# An antibody Fv against a bacterial DUF2141 protein

The starting design is an antibody Fv that sits mainly on the loops of a bacterial DUF2141 domain-containing protein, with heavy-chain CDR-H3 at the center of the interface. The structures and binding effects described here are plausible, but they are all predictions rather than measurements.

Target: MKTIAPLFAFAWLALGAATASAATVQIVVANIKEAKGTIRMSLCPQDKFLGDDCPYSGTAPATVPQATVVIPNVAPGVYAVQGYQDVNDNHKVDRTLLGVPEEGVAFSRDPSYFFAPPDFKDAAFTVSPQGTRVTLRLRYF

Starting design: VH: QVQLQQSGAELVKPGASVKISCKASGYTLTTHDMNWVKQRPGKGLEWIGQIDPDNGGTNYNGKFKGKATLTADKSSSTAYMQFSSLTSEDSAVYFCARSTQLVPNVFSYWGQGTTLTVSS VL: DIQMTQTTSSLSASLGDRVSISCRASQDISNNLNWYQQKPDGTVKLLIHYANKLASGVPSRFSGSGFGTDYSLTITNLEQEDIATYFCQQILQLPFTFGAGTKLEIK

Backbone model:
């Protein structure tokens, strides 16, 4: 005789509604010099930063002087943005022989990176449950 | 899910040619540079060269220029390395390795290796 | 060519130990250095790039340090799965070159 009446079912329904508020991140990409191709941005937690496997990404058409990339359904937390202007739509950062980007590249908070990739701490920002808007600038080499 | 599957072991005679394949899955071949690395027992690793599979552009280690030829076939999602005029010094394990996009020349995914034995 | 030297060819340690593996470049490489792990079955995995940046999926017990010509890979709390050969690689200039490797065994 084991009547399992879950008196807590009503509480879980209320909590489920509260957890539905995933955040929207708006990435304003400034300093776009040509209206060519696609702006491709990724939103990366620390352990994915500078890699190819970031859990969130988005695109926008390249427009001068800026474009906004909108990434919906982001779990609140600490992230960095990384990305580039894909001028020829080949889904690749085109580079010279020694690895210098031939397309504009950007990171959130515009960290200094003299010949070195930026540190996560210098690009990191918090995505709040209400959403977050971040501005960054393309750099051309 | 990114996987680089290399062709099987090769046993060949001196002077022959061989073509080793590296089939990419879990991503589009043309979006990342592909590298090739030689490993001889006790000799560590040597970078052979790099190919951009989108446009066919290559960079070679000067030690392998004229010896190795790198190609890629977009339609089969496969990169190739061909050796010519094989000698016993070419006996080694050969790897393909994919670079990351935003940080150049970081080999984030490797094939399983292909053993080449050159024996008379 | 930039020569990469790993002076220690093999290293033996106990489970739970901390070890450091050294790598020296013949010239300043400005942290343009990667570390790779090759398991006994031959599989190769990226551990660290740019001297101290941990690759995706690599346990935090791995770390890299150094600058200029002198670099090291540190592994804390050694586990059985850490039996492998560890290679450094410079990527400052062509041709990219590797150290000869350091084989780690757990006694």
């Amino acid at each position: 005789m084991k009547t399992i009446a879950p008196l807590f079912a009503f509480a879980w329904l209320a909590l489920g509604a509260a957890t539905a508020s995933a955040a929207t991140v708006q990435i304003v990409v400034a300093n776009i010099k040509e209206a060519k191709g696609t702006i491709r941005m990724s939103l990366c937690p620390q352990d994915k930063f500078l890699g190819d496997d970031c859990p969130y990404s988005g695109t926008a058409p390249a427009t001068v002087p800026q474009a906004t990339v909108v990434i919906p359904n982001v779990a609140p937390g600490v992230y960095a943005v990384q990305g580039y202007q894909d001028v020829n739509d080949n889904h690749k950062v085109d580079r010279t022989l020694l690895g210098v980007p031939e397309e504009g590249v950007a990171f959130s908070r515009d960290p200094s990176y003299f010949f070195a990739p930026p540190d996560f701490k210098d690009a990191a920002f918090t995505v709040s449950p209400q959403g977050t808007r971040v501005t960054l600038r393309l750099r051309y080499f | 899910q990114v996987q680089l599957q290399q062709s099987g072991a090769e046993l060949v005679k001196p002077g022959a040619s061989v073509k080793i394949s590296c089939k990419a899955s879990g991503y589009t071949l043309t979006t990342h540079d592909m590298n090739w690395v030689k490993q001889r027992p006790g000799k560590g690793l040597e970078w052979i060269g790099q190919i951009d599979p989108d446009n066919g552009g290559t960079n070679y280690n000067g030690k392998f220029k004229g010896k190795a030829t790198l190609t890629a076939d977009k339609s089969s999602s496969t990169a190739y390395m061909q050796f010519s005029s094989l000698t016993s010094e070419d006996s080694a394990v050969y790897f393909c390795a994919r670079s990351t996009q935003l940080v150049p020349n970081v080999f984030s995914y490797w094939g399983q290796g292909t053993t080449l034995t050159v024996s008379s | 060519d930039i020569q990469m030297t790993q002076t220690t060819s093999s290293l033996s340690a106990s489970l739970g130990d901390r070890v450091s593996i050294s790598c020296r470049a013949s010239q300043d490489i400005s942290n343009n250095l990667n570390w790779y792990q090759q398991k006994p079955d031959g599989t190769v995995k990226l551990l660290i790039h740019y001297a101290n940046k941990l690759a995706s999926g690599v346990p935090s017990r791995f770390s890299g340090s150094g600058f200029g010509t002198d670099y090291s890979l540190t592994i804390t709390n050694l586990e059985q799965e850490d039996i492998a050969t560890y290679f450094c690689q410079q990527i400052l200039q062509l041709p990219f070159t590797f150290g000869a490797g350091t084989k780690l065994e757990i006694k």

Numbering is sequential along each chain. Heavy-chain Asp33 and Asp52 form salt bridges with target Lys92, and heavy-chain Arg98 forms one with the target's own Asp52. Heavy-chain Gln101 and Leu102 hydrogen-bond to the target's loops, while the light chain lies against target Leu50, Ala116 and Pro117.

## CDR-H1 and CDR-H3

Heavy-chain Thr31 rests against target His91, so what does Thr31Asn do?

The mutant scores below the starting design. Asparagine still meets His91, but neighboring heavy-chain His32 loses its hydrogen bond to target Asp52. The branched threonine may hold this loop in a more suitable shape.

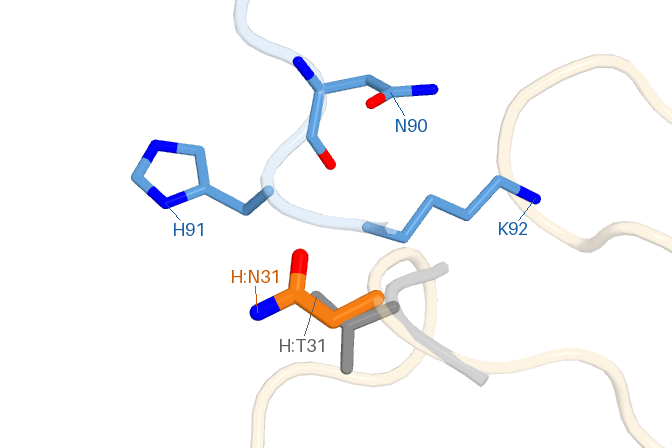
Heavy-chain Thr31Asn beside target Asn90, His91 and Lys92, with the old side chain gray, the new one orange and target residues blue. Dashes in these pictures mark polar contacts in a single prediction; the description keeps to bonds found in a majority of the models.

What happens when Tyr109Glu replaces the heavy-chain tyrosine that hydrogen-bonds to target Asp53?

The mutation is predicted to be harmless but no help, and it is not kept. Glutamate makes no lasting contact, and heavy-chain Gln101 stops resting on target Lys92. The tyrosine's hydrogen bond appears dispensable.

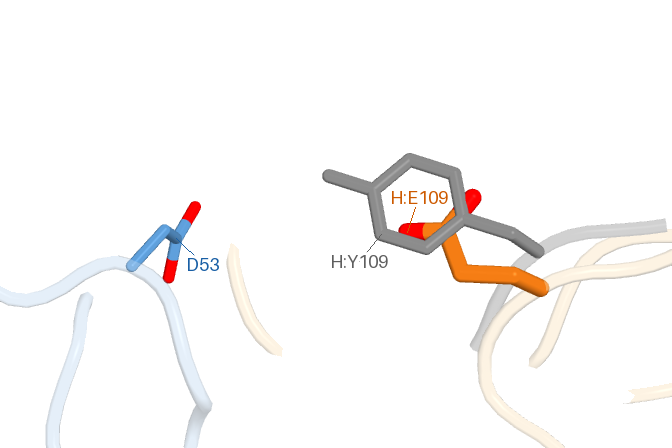
Heavy-chain Tyr109Glu near target Asp53.

How does heavy-chain Pro104Ile fare together with Tyr109Asn, given that the proline lies against target Arg95 and Gly99 and the tyrosine bonds to target Asp53?

The pair is predicted to bind worse than the starting design. Isoleucine keeps the proline's contacts, asparagine finds no steady partner, and target Lys92 trades its salt bridge with heavy-chain Asp33 for one with Asp54. Since Tyr109 was replaceable before, the loss of proline's rigidity is a likely cause, though it is not tested alone.

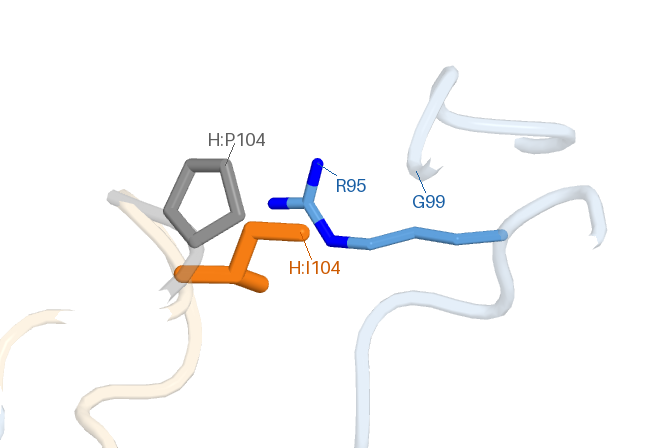
Heavy-chain Pro104Ile with target Arg95 and Gly99.

Heavy-chain Thr100 sits against target Asp52. What comes of Thr100Leu?

It comes out ahead in the prediction and becomes the running best. Leucine settles against target Gly51, and heavy-chain Gln101 gains a hydrogen bond to target Tyr84, although heavy-chain Val103 eases off target Leu50. Glycine leaves its backbone exposed, and a longer nonpolar side chain probably covers that surface more fully.

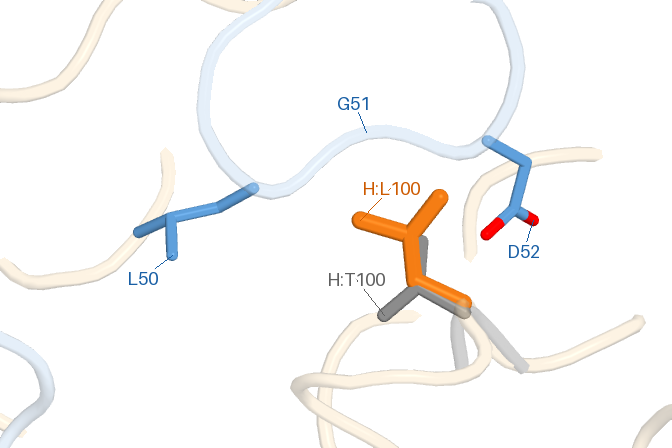
Heavy-chain Thr100Leu beside target Leu50, Gly51 and Asp52.

## The light-chain edge and nearby heavy-chain loops

What is the effect of light-chain Lys53Asn, where the lysine lies on target Leu50 and forms a salt bridge with target Asp119?

This mutant scores above the running best and takes its place. Asparagine only grazes target Phe49 and Leu50. Heavy-chain Thr30 gains a backbone hydrogen bond to target Lys92, while heavy-chain Gln101 loses its bonds to target Tyr84 and Arg95. The contacts do not clearly explain the gain, though an exposed salt bridge often contributes little.

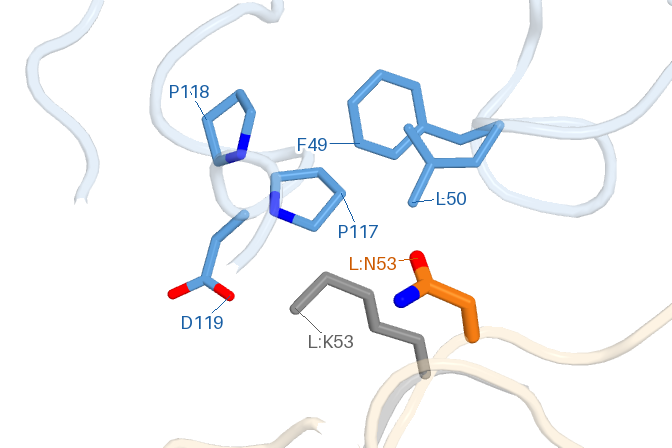
Light-chain Lys53Asn among target Phe49, Leu50, Pro117 and Asp119.

Light-chain Ser56 hydrogen-bonds to target Lys48 and Asp53. How does Ser56Gly compare?

It scores level with the running best, so serine stays. Glycine just brushes target Asp47 and Lys48. Water can probably satisfy these charged target groups about as well as the serine does.

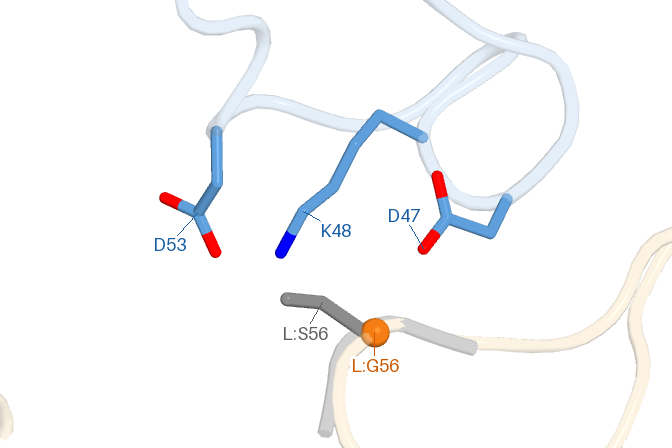
Light-chain Ser56Gly near target Asp47, Lys48 and Asp53.

What about heavy-chain Thr30Leu with light-chain Ser30Pro and Asn32Asp? Beforehand, Thr30 has its backbone bond to target Lys92, Ser30 skims target Phe115 and Ala116, and Asn32 hydrogen-bonds to the backbone of Phe115.

The mutant is far less likely to bind, by the model, and is dropped. Both hydrogen bonds vanish, and the new residues hardly reach the target. Aspartate cannot donate a hydrogen bond as asparagine does, and proline may distort CDR-L1, but no single mutation can be blamed.

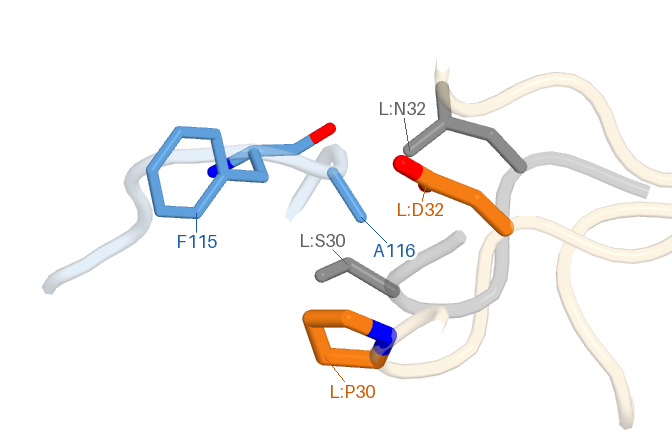
Light-chain Asn32Asp and Ser30Pro beside target Phe115 and Ala116.

How does light-chain Ser30Phe do, at that same position skimming target Phe115 and Ala116?

The prediction is essentially unchanged, and serine is retained. The new ring does lie against Phe115, but a contact at the rim may bury too little surface to matter.

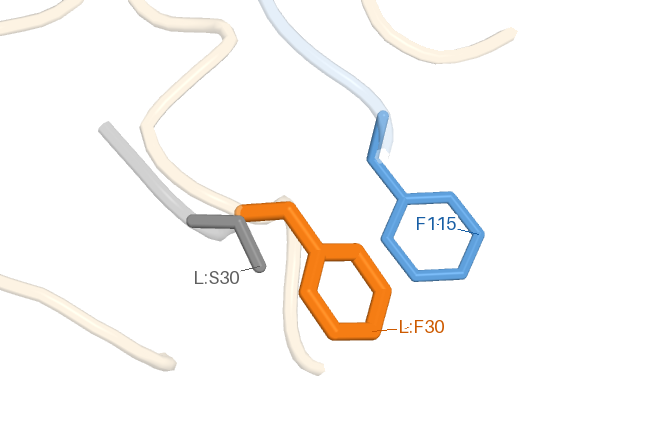
Light-chain Ser30Phe next to target Phe115.

Heavy-chain Leu102 nestles against target Leu50, Gln82 and Phe107, and light-chain Tyr50 covers target Ala116 and Pro117. What follows from Leu102Ile plus Tyr50Asn?

The pair scores far below the running best. Isoleucine keeps leucine's backbone bond to target Arg95 but loses Leu50, and asparagine retains only Pro117. Branching closer to the backbone may fit the pocket poorly, and a small amide covers less nonpolar surface than a ring. Either could account for the drop.

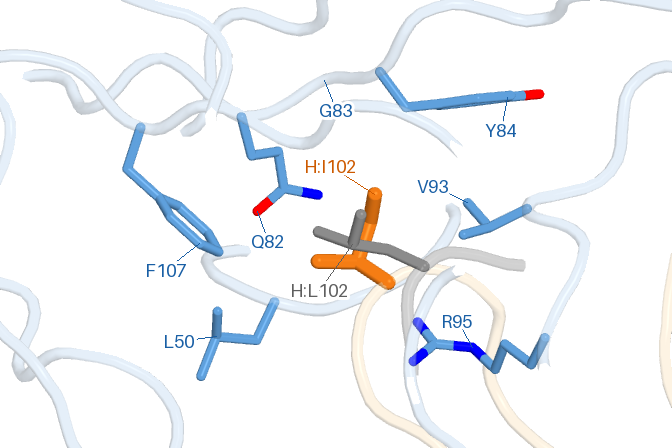
Heavy-chain Leu102Ile among target Leu50, Gln82, Tyr84, Arg95 and Phe107.

## CDR-H2, CDR-H3 and the adjoining light chain

What do heavy-chain Asp54Tyr and Ser108Asp do, when Asp54 only brushes target Asn88, Asn90 and Lys92 and Ser108 has no steady contact?

Together they are predicted to be helpful, and both pass into the running best. Tyrosine hydrogen-bonds to the backbone of Asn88 and lies on Asn90, while heavy-chain Asp33 and Asp52 close in on Lys92. The new Asp108 sits near target Asp52, a pairing of like charges. Tyrosine's longer reach is therefore the likelier source of the gain, although neither mutation is tried alone.

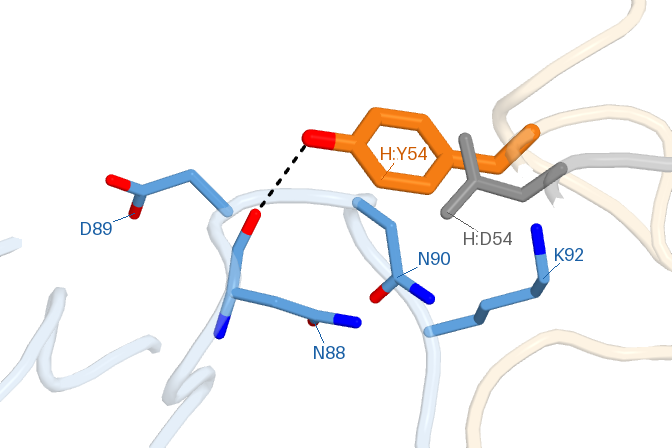
Heavy-chain Asp54Tyr beside target Asn88, Asn90 and Lys92.

Where do heavy-chain His32Lys and Val103Asp lead when combined with light-chain Tyr50Met? His32 hydrogen-bonds to target Asp52, Val103 lightly meets target Leu50, Arg95 and Pro117, and Tyr50 covers target Ala116 and Pro117.

The mutant comes out far behind in the prediction. The model cannot place it on the target with confidence, so there are no new contacts to read. A charge beside nonpolar Leu50 and Pro117, or the removal of either ring, could be responsible.

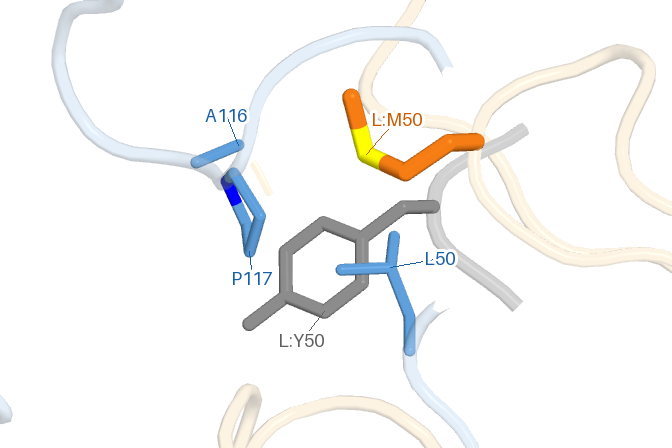
Light-chain Tyr50Met with target Leu50, Ala116 and Pro117.

How do heavy-chain Val103Tyr and light-chain Leu94Tyr fare, replacing the valine that grazes target Leu50, Arg95 and Pro117 and a leucine that grazes target Leu97?

They are predicted to bind worse than the running best. Tyr103 presses on Leu50 and Pro117, and Tyr94 on Leu97. However, heavy-chain Leu100 leaves target Gly51, and heavy-chain Leu102 shifts from Leu50 toward target Tyr84 and Val93. The added bulk may push CDR-H3 out of its seat.

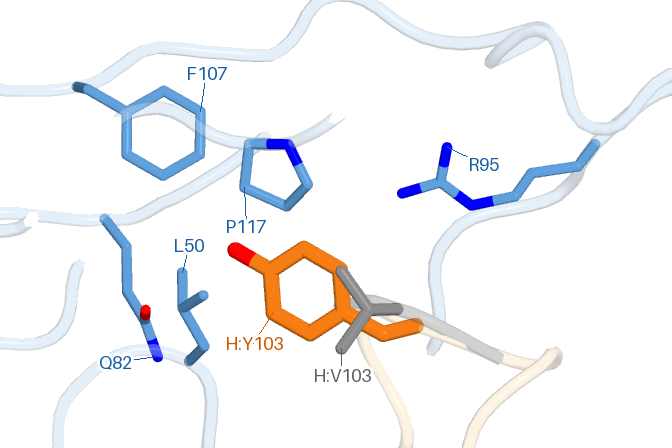
Heavy-chain Val103Tyr among target Leu50, Gln82, Arg95, Phe107 and Pro117.

Light-chain Phe96 has no lasting contact with the target. What does Phe96Leu bring?

It is predicted to be neutral and is set aside. Leucine does not engage the target either, and the shifts elsewhere, including heavy-chain Val103 settling on target Leu50, seem to balance out.

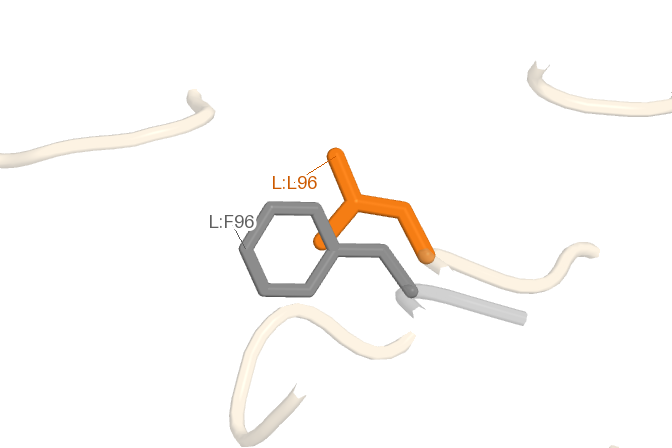
Light-chain Phe96Leu, with no target residue close enough to draw.

And what if light-chain Phe96Leu is joined by heavy-chain Gly57Lys and Asn59Tyr? Of the old residues, only Asn59 reaches the target, just touching its Leu97.

This mutant is more likely to bind, by the model, and all three mutations are kept. Tyr59 lies against Leu97 and hydrogen-bonds to its backbone, Lys57 skims target Arg95, and Leu96 still makes no steady contact. Because Phe96Leu was neutral alone, the gain probably comes from the heavy-chain pair, most plausibly the tyrosine.

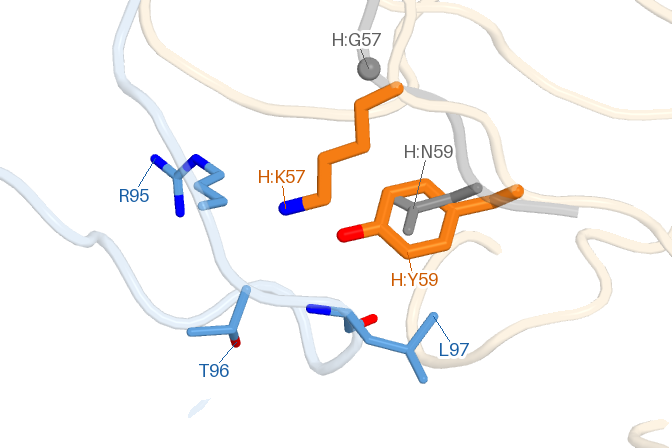
Heavy-chain Asn59Tyr and Gly57Lys beside target Arg95, Thr96 and Leu97.

## What this target wants

The best design carries heavy-chain Asp54Tyr, Gly57Lys, Asn59Tyr, Thr100Leu and Ser108Asp, with light-chain Lys53Asn and Phe96Leu. It scores far above the starting design, and its predicted interface is confident.

Final design: VH: QVQLQQSGAELVKPGASVKISCKASGYTLTTHDMNWVKQRPGKGLEWIGQIDPYNGKTYYNGKFKGKATLTADKSSSTAYMQFSSLTSEDSAVYFCARSLQLVPNVFDYWGQGTTLTVSS VL: DIQMTQTTSSLSASLGDRVSISCRASQDISNNLNWYQQKPDGTVKLLIHYANNLASGVPSRFSGSGFGTDYSLTITNLEQEDIATYFCQQILQLPLTFGAGTKLEIK

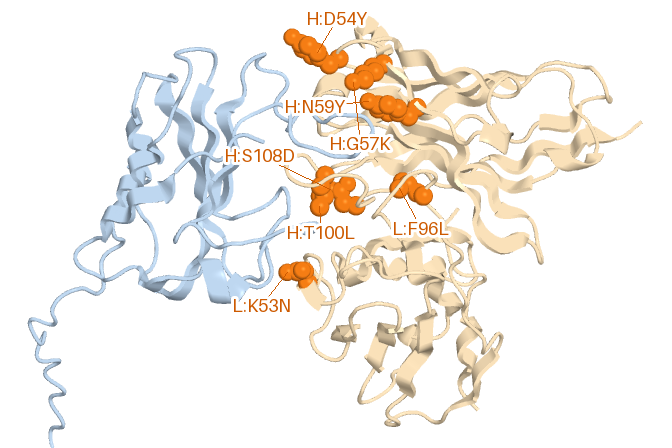
The whole final complex, with the target pale blue, the binder pale orange and side chains that differ from the start as orange spheres.

The predictions favor a snug CDR-H3, with nonpolar heavy-chain Leu100 over target Gly51 and Leu102 against target Leu50, Gln82 and Phe107, followed by compact Val103 and rigid Pro104. The favored designs also keep a polar core. Heavy-chain Asp33 and Asp52 hold target Lys92, His32 and Arg98 hold target Asp52, and Gln101 bonds to the backbone of target His91 and Val93.

Around this core, the model prefers tyrosines at heavy-chain 54 and 59, which both cover the target's loops and bond to their backbone. On the light chain it favors Asn53 over lysine, and retains the Tyr50 ring on target Ala116 and Pro117 and the Asn32 amide at target Phe115. The hydrogen bonds of heavy-chain Tyr109 and light-chain Ser56 appear optional.

The predictions argue against asparagine at heavy-chain 31. Because these changes were tried only in combination, they argue more tentatively against charge or bulk at heavy-chain 103, replacing heavy-chain Leu102 or Pro104, and giving up light-chain Asn32 or Tyr50.